The target is the bacterial large ribosomal subunit protein bL21.

Target sequence: MYAVVETGGKQYKVAKSEIILVERLKAKEGAEVKLSKVLLAKEGNTTHIGNPYLKGSHVVCDVLGSARGDKVIAYKYKKRKSEKKKIGHRQDFTKLKVKEIEIAE

Starting minibinder sequence: GEEEKLIYLTHMILVVYMDIAVAKSEKEKKKLKKKRFRLFKELKKVFKKSEKYYDKAIENMKKLQNVLPKKQLKELIEEVKKIKNQ

Predicted complex (target, then binder):
């Protein structure tokens, strides 16, 4: 069983017990979060398609902590302004453990 | 409406891409590829109604970088571009 969820303007394929890195959330380490923007889910041979979201569905996660982007993807490597700007704009991610996928309809 | 049809088609195409990746037999894979072709034909009809539907589809597919492997996502986007130009 898996679901596709949207958070932070990006979409993620999730399954129970999986660890994912998502765009930064305001939740603290040890907190529980629910991702309510569930686009679709597949449960065995049954496919649930949202329009755009599956109402009443959510993915329950534990917040494991923060993570930083570990790789600098630079375009315009040779320009001093672009390089300095990239160094100052490292993105933070939130590490989540997927506990449950709850599909209402 | 056409927006609801766009959403359904793009979500279902995504599911079919993921199903092909885990298909256990060539017979199943072949059935899934036929389904994908039919879904793209329906998507093309939606694009003919207005260019805004193509723009929305591309925008949504760019959000899939954490759902599909990079190669498959590139293939999906290229196929959508091809059907728009036909």
């Amino acid at each position: 069983m898996y679901a596709v969820v949207e958070t932070g303007g990006k979409q993620y394929k999730v399954a129970k017990s999986e660890i994912i890195l998502v765009e930064r959330l305001k939740a603290k380490e040890g907190a529980e979060v629910k991702l309510s923007k569930v686009l679709l889910a597949k449960e065995g041979n049954t496919t649930h398609i949202g329009n755009p979201y599956l109402k009443g569905s959510h993915v329950v996660c534990d917040v494991l902590g923060s993570a930083r982007g570990d790789k600098v993807i630079a375009y315009k490597y040779k320009k001093r302004k672009s390089e300095k700007k990239k160094i100052g704009h490292r993105q933070d991610f939130t590490k989540l453990k997927v506990k449950e996928i709850e599909i209402a309809e | 409406g056409e927006e609801e049809k766009l959403i359904y088609l793009t979500h279902m195409i995504l599911v079919v891409y993921m199903d092909i990746a885990v298909a256990k037999s060539e017979k199943e894979k072949k059935k899934l590829k036929k389904k994908r072709f039919r879904l793209f034909k329906e998507l093309k009809k939606v694009f003919k109604k207005s260019e805004k539907y193509y723009d929305k589809a591309i925008e949504n597919m760019k959000k899939l970088q954490n759902v599909l492997p990079k190669k498959q996502l590139k293939e999906l986007i290229e196929e959508v571009k091809k059907i728009k130009n036909q």

Structures and binding effects here are all computed, not measured, and any of them may be mistaken.

What happens near the start of the binder's helix 1 with Glu4→His and Ile7→Thr together? In the starting design, which is the first working design, Glu4 rests against the target's Asn51, and Ile7 against Asn51 and Pro52. The pair is predicted to be tolerated, with no real change, so the working design stays as it is. His4 now hydrogen-bonds to Asn51 as well as touching it, while Thr7 keeps only Pro52. The new polar contact may offset the smaller hydrophobic one.

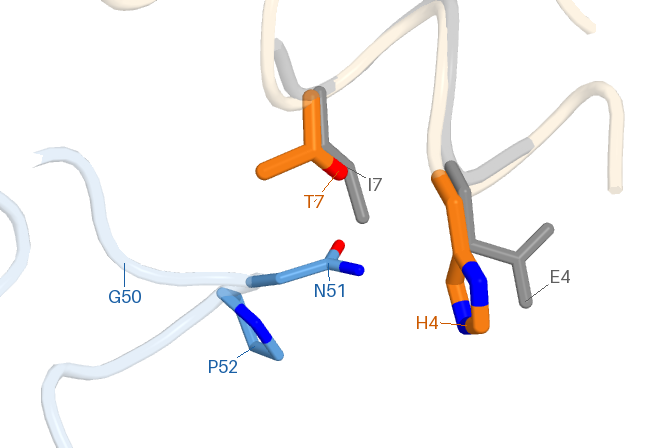
Binder substitutions Ile7→Thr and Glu4→His near target Gly50, Asn51 and Pro52, with old side chains gray, new ones orange and target residues blue. These views use one predicted model apiece and draw its polar contacts as dashes; a bond that most other predictions lack is treated as absent in the text.

Can the binder take acids at two places, Lys35→Glu in helix 2 and Asn66→Asp in a loop? Lys35 has no steady contact with the target, and Asn66 sits against the target's Tyr12. The double mutant underperforms in silico and is set aside. Asp66 only grazes Lys10, Gln11 and Lys13, and the neighboring Lys63 loses both its backbone hydrogen bond and its packing with Gln11. Those losses probably matter, though the pair cannot be split into separate effects.

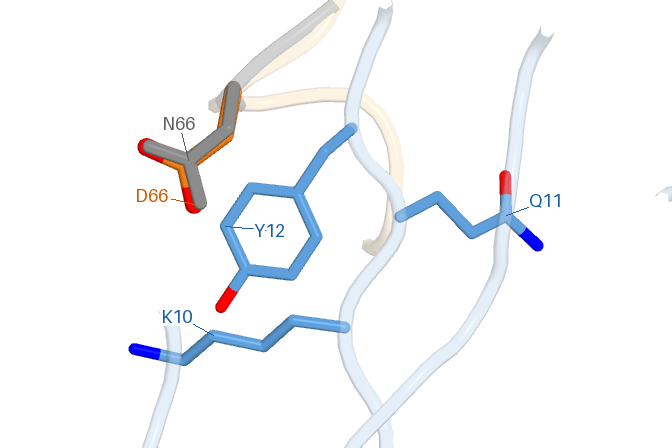
Binder substitution Asn66→Asp near target Lys10, Gln11 and Tyr12.

What if Val15→Asn in helix 1 is combined with Lys63→Arg in helix 3? Val15 packs against the target's Leu40 and Thr47; Lys63 pairs backbone to backbone with Gln11 and also packs on it. Together the substitutions are predicted to destabilize the complex strongly, and the working design is kept. No trustworthy placement emerges for the mutant, so its contacts cannot be read. A polar Asn is a plausible poor fit beside Leu40, but this test doesn't show how much either substitution contributes.

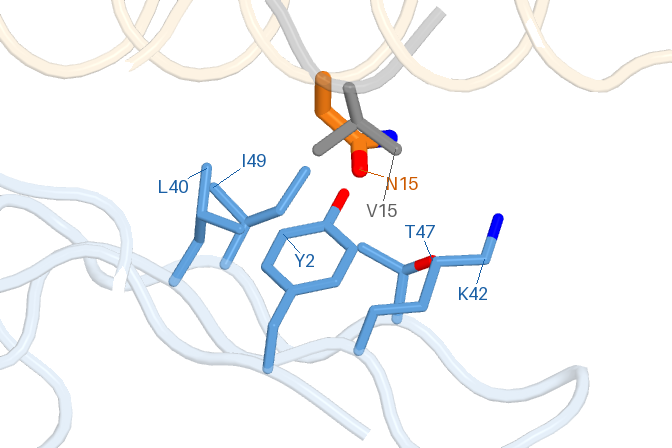
Binder substitution Val15→Asn near target Tyr2, Leu40, Lys42, Thr47 and Ile49.

How does helix 1 respond to Met12→Pro? Met12 lies against the target's Ile49. Predicted affinity is far lower, and the mutant is dropped. Pro12 still touches Ile49, and Tyr8 picks up Asn51, but Ile7 loses Asn51, and His11 loses both its hydrogen bond to the backbone of Gly50 and its packing on Pro52. Proline fits poorly inside a helix, which may explain why neighboring residues shift even though the direct contact survives.

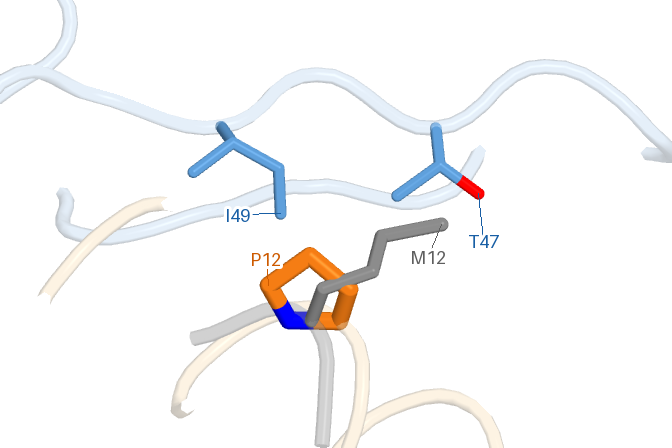
Binder substitution Met12→Pro near target Thr47 and Ile49.

Would a polar side chain serve at the loop position Val67, through Val67→Gln? Val67 packs against the target's Val4, Gln11 and Tyr12. The substitution is predicted to be severely damaging, so Val67 remains. Gln67 does form hydrogen bonds to the backbone of Gln11 and Lys13, and it packs on Tyr12 and Lys13, but contact with Val4 is gone. Farther off, Glu4 gains a hydrogen bond to Asn51 and Met12 reaches Thr47, while Ile7 loses Asn51 and Pro52 and His11 loses Leu39. The new hydrogen bonds apparently don't repay the lost hydrophobic contact.

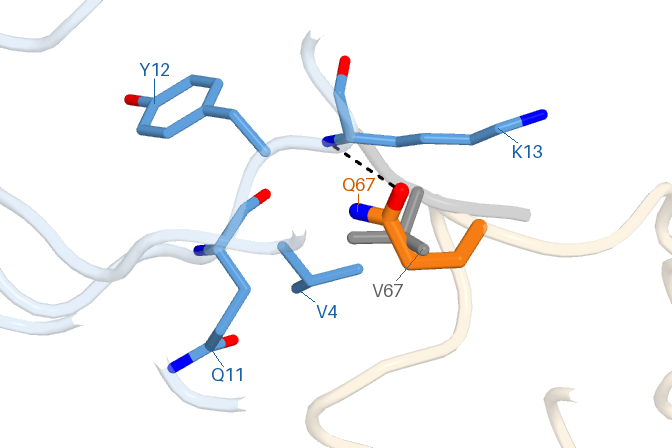
Binder substitution Val67→Gln near target Val4, Gln11, Tyr12 and Lys13.

What does Leu64→Met do near the end of helix 3? Leu64 packs on the target's Gln11. The mutant outperforms in silico and becomes the working design. Oddly, Met64 itself has only a slight contact with Gln11. The gains are nearby: Asn60 hydrogen-bonds to Gln11, and Gln65 packs on Lys10. His11 trades its hydrogen bond to the backbone of Gly50 for one to the backbone of Pro52, losing its packing there. Methionine's flexibility may let its neighbors settle better, but the contacts don't prove it.

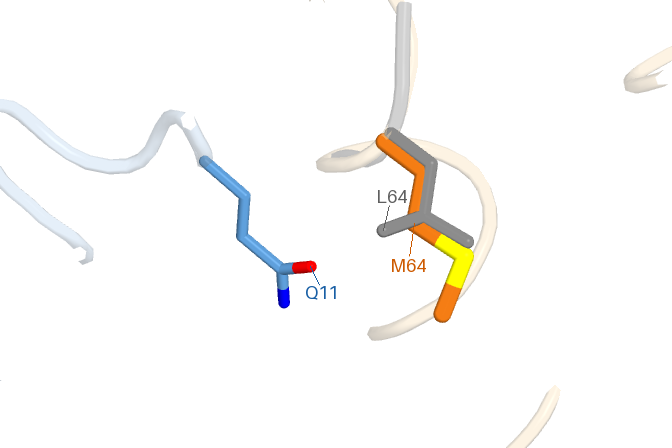
Binder substitution Leu64→Met near target Gln11.

Does the charge at position 19 matter, and what does Asp19→Met reveal? Asp19, in helix 1, forms a salt bridge with the target's Lys42. By the score the mutant is greatly inferior, so Asp19 is retained. The model gives no dependable placement for Met19, which leaves its new contacts unknown. Methionine carries no charge to answer the lysine, and that is the likeliest reason for the drop.

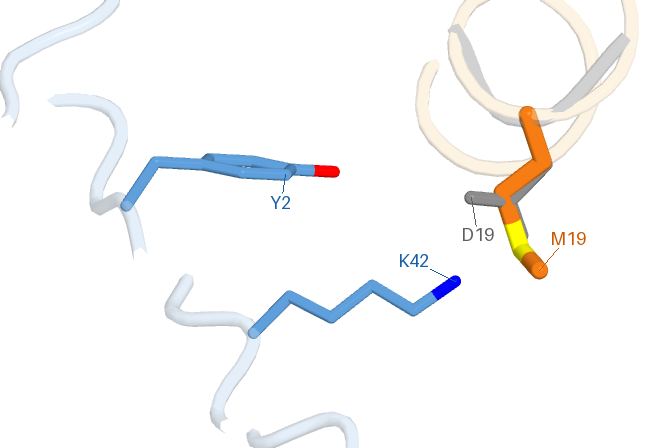
Binder substitution Asp19→Met near target Tyr2 and Lys42, with the mutant laid onto the earlier design's pose.

What if two serines come in together, Glu4→Ser at the start of helix 1 and Pro69→Ser in a loop? Glu4 packs on the target's Asn51, whereas Pro69 has no steady contact. The pair is predicted to be advantageous, and both substitutions are carried forward. Ser4 hydrogen-bonds to Asn51; Ser69 still meets nothing on the target. A small polar side chain suits the polar Asn51, but the gain belongs to the pair, since neither serine is tested alone.

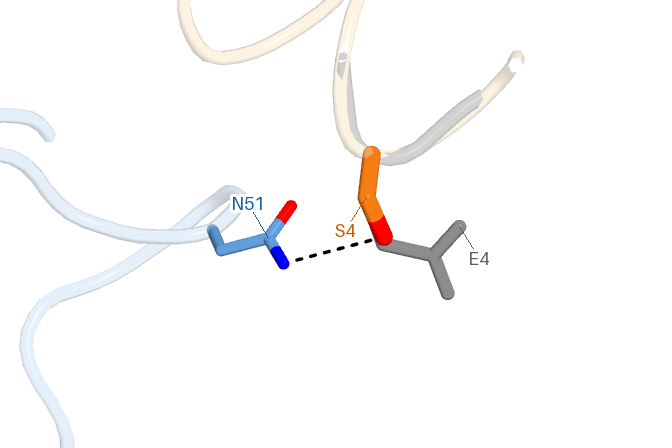
Binder substitution Glu4→Ser near target Asn51.

Can a longer, charged side chain replace the histidine in helix 1, as in His11→Arg? His11 packs on the target's Leu39, Leu40 and Ile49 and hydrogen-bonds to the backbone of Pro52. Predicted affinity is essentially unchanged, and the working design keeps its histidine. Arg11 holds those contacts, packs on Pro52 and adds hydrogen bonds to the backbone of Leu39 and Gly50. Meanwhile Ile7 loses Pro52, Leu14 loses Val4, and Ser4 now bonds to Asn51 through its backbone instead of its side chain. Gains and losses may cancel.

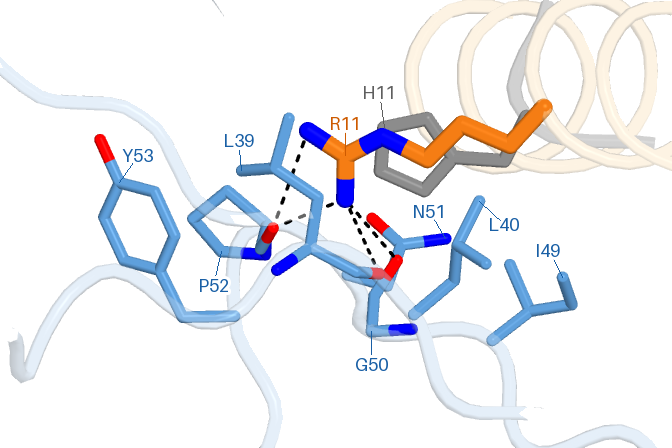
Binder substitution His11→Arg near target Leu39, Leu40, Ile49, Gly50, Asn51, Pro52 and Tyr53.

Is the exact length of the acid at position 19 important, or will Asp19→Glu do? Asp19 forms the salt bridge with the target's Lys42. The substitution is tolerated according to the prediction, with no meaningful difference, and Asp19 stays. Glu19 makes the same salt bridge. Because both side chains are negative, keeping the charge is probably what preserves the predicted binding.

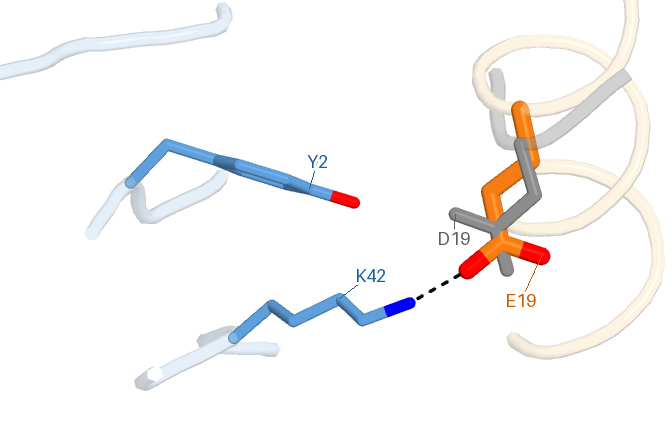
Binder substitution Asp19→Glu near target Tyr2 and Lys42.

What about a similar swap away from the target, Asp55→Glu in helix 3? Asp55 has no steady contact there. The mutant scores level with the working design, which is left unaltered. Glu55 makes no steady contact either. With the charge preserved and the target out of reach, little reason for a change is visible.

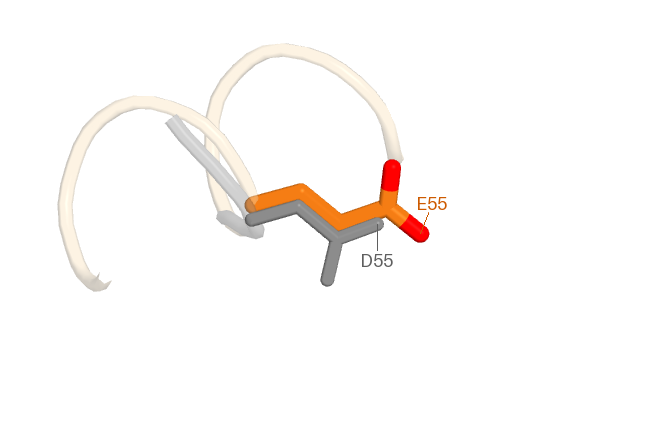
Binder substitution Asp55→Glu, with no target residue close enough to be drawn.

Do Ala23→Thr in a loop and Glu26→Lys in helix 2 alter binding from a distance? Neither original residue steadily touches the target. As a pair they are predicted to be neutral, and neither is adopted. Thr23 and Lys26 also remain out of contact. Even the reversal of charge at position 26 has no clear effect here, presumably because the interface lies elsewhere.

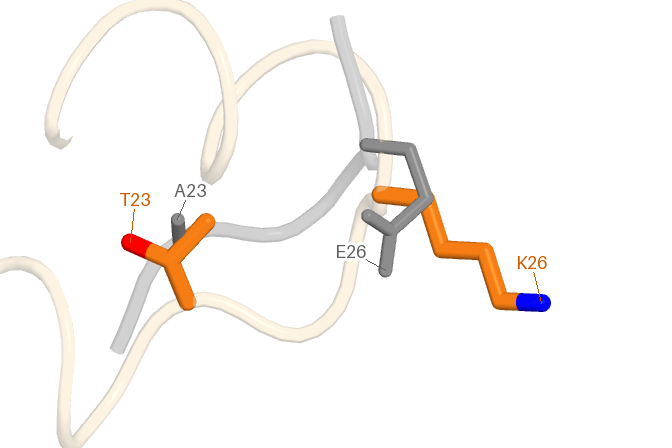
Binder substitutions Ala23→Thr and Glu26→Lys, with no target residue close enough to be drawn.

Is there room for a larger hydrophobic side chain in helix 1, by Val15→Leu? Val15 packs on the target's Leu40 and Thr47. The mutant neither gains nor loses appreciably in silico, so valine is kept. Leu15 packs on the same two residues, and His11 gains a hydrogen bond to the backbone of Gly50. Both side chains are hydrophobic, which probably explains why the exchange is accepted.

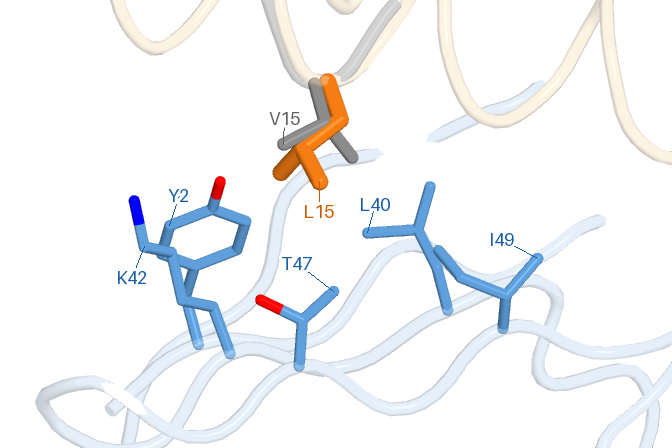
Binder substitution Val15→Leu near target Tyr2, Leu40, Lys42, Thr47 and Ile49.

Can an aromatic ring stand in for the helix 3 lysine, through Lys63→Tyr? In the working design Lys63 forms a salt bridge with the target's Glu6, a backbone-to-backbone hydrogen bond with Gln11, and packing on Gln11. The substitution is predicted to destabilize the complex by a large margin and is rejected. Tyr63 keeps a hydrogen bond to Glu6 and the packing on Gln11, but the salt bridge and the backbone pairing vanish. Met12, Asp19 and Met64 gain packing on Thr47, Lys42 and Leu39, while Ile7 loses Pro52 and His11 loses Leu39 and its bond to Pro52. Losing the positive charge beside Glu6 is a likely part of the cost.

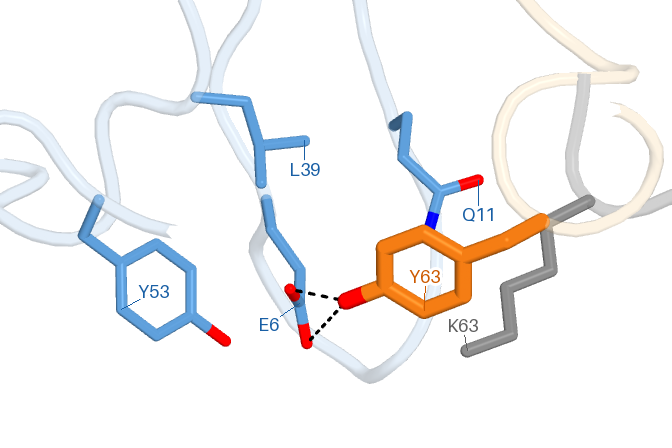
Binder substitution Lys63→Tyr near target Glu6, Gln11, Leu39 and Tyr53, with the old binder laid onto the new pose.

What follows from two larger side chains in helix 1, Ser4→His and Asp19→Trp? Ser4 hydrogen-bonds to the target's Asn51, and Asp19 holds its salt bridge with Lys42. The double mutant is far inferior by the score, and both originals stay. Neither new residue has a reliable placement. Tryptophan cannot replace the acid's negative charge, a probable contributor, but the share due to His4 is unresolved.

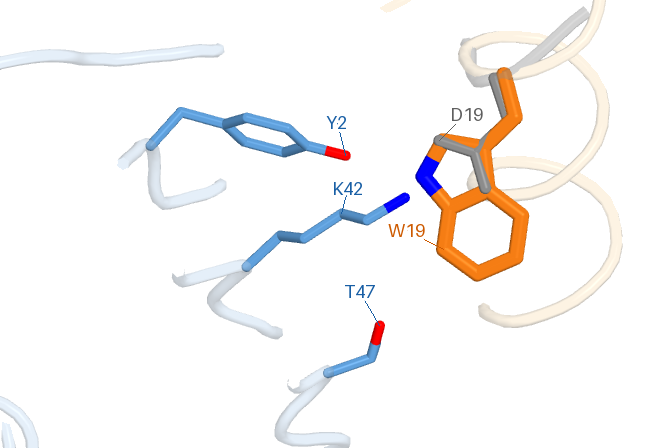
Binder substitution Asp19→Trp near target Tyr2, Lys42 and Thr47, with the mutant laid onto the earlier design's pose.

How much side chain is needed at position 18 of helix 1, if Met18→Ala trims it? Met18 packs on the target's Tyr2, Val4 and Lys13. Predicted affinity is lower, so methionine is kept. Ala18 just brushes Tyr2 and Lys13 and no longer reaches Val4. The smaller side chain likely leaves too little hydrophobic contact.

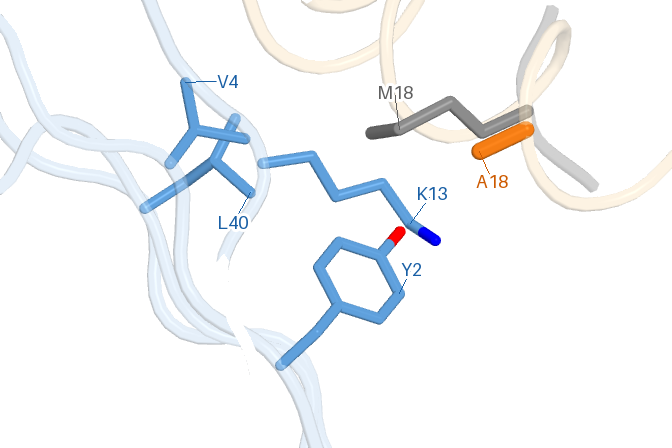
Binder substitution Met18→Ala near target Tyr2, Val4, Lys13 and Leu40.

Could a bulky aromatic improve the loop at Gln65→Tyr? Gln65 packs on the target's Lys10. The mutant underperforms in silico, and glutamine remains. Tyr65 finds no steady contact with the target, so the loss of Lys10 is the simplest explanation.

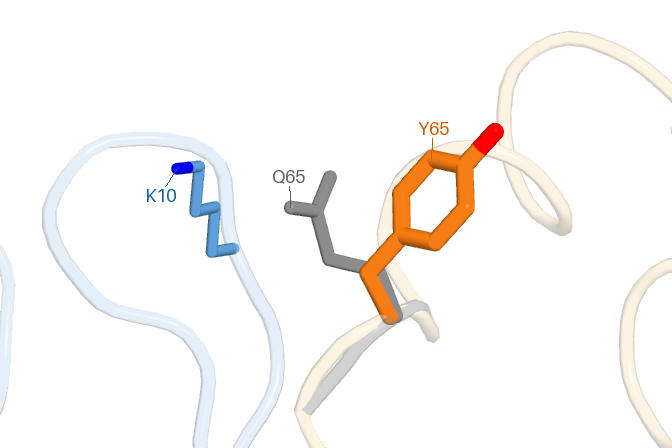
Binder substitution Gln65→Tyr near target Lys10.

And what comes of Tyr8→Trp in helix 1 with Asn66→Leu in the loop? Tyr8 packs on the target's Ile49, and Asn66 on Tyr12. The combination is predicted to be damaging, and the working design stands. Trp8 still packs on Ile49, and Leu66 touches both Lys10 and Tyr12, yet Gln65 loses Lys10. That loss may contribute, but the contacts don't settle which substitution does the harm.

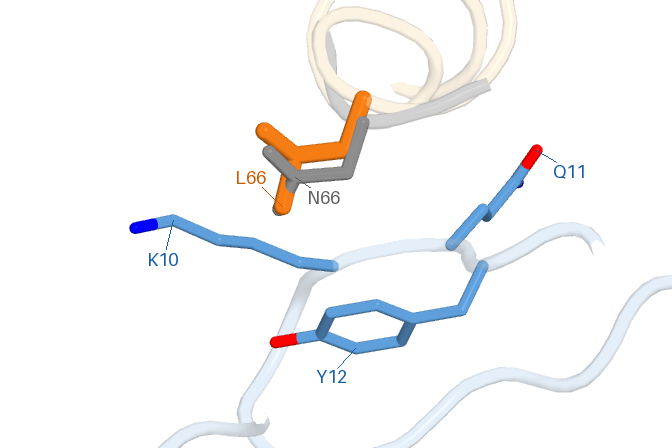
Binder substitution Asn66→Leu near target Lys10, Gln11 and Tyr12.

So which design is best overall? It is the one carrying Glu4→Ser, Leu64→Met and Pro69→Ser, predicted to bind far better than the start.

Final binder sequence: GEESKLIYLTHMILVVYMDIAVAKSEKEKKKLKKKRFRLFKELKKVFKKSEKYYDKAIENMKKMQNVLSKKQLKELIEEVKKIKNQ

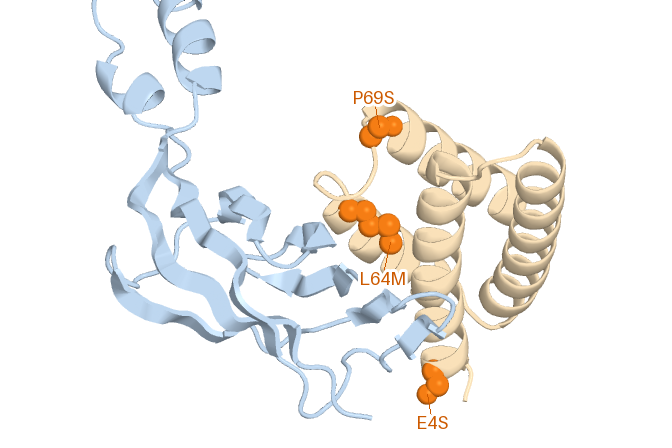
The whole final complex, with the target pale blue, the binder pale orange, and side chains that differ from the start as orange spheres.

What, then, does this target want from a binder? The predictions favor a helix 1 with a hydrophobic face: Ile7, Tyr8, Met12, Leu14, Val15 and Met18 meet a surface that includes Val4, Leu40, Ile49 and Pro52. Position 15 accepts valine or leucine, position 18 needs more than alanine, and proline at 12 is best avoided. Position 11 takes histidine or arginine.

Charge matters at two points. Position 19 wants an acid, aspartate or glutamate, facing Lys42. Position 63 favors lysine, near Glu6 and Gln11; tyrosine is predicted to be poor there, while arginine was tried only alongside another substitution.

In the loop after helix 3, the predictions favor hydrophobic Val67 over glutamine and Gln65 over tyrosine. Asn66 looks worth keeping, though both replacements came with a second substitution. Met64 is preferred to leucine for reasons its own contacts don't show. At position 4, a small polar serine looks promising opposite Asn51, with its credit still shared with Ser69. Changes at 23, 26 and 55, away from the target, are predicted to matter little.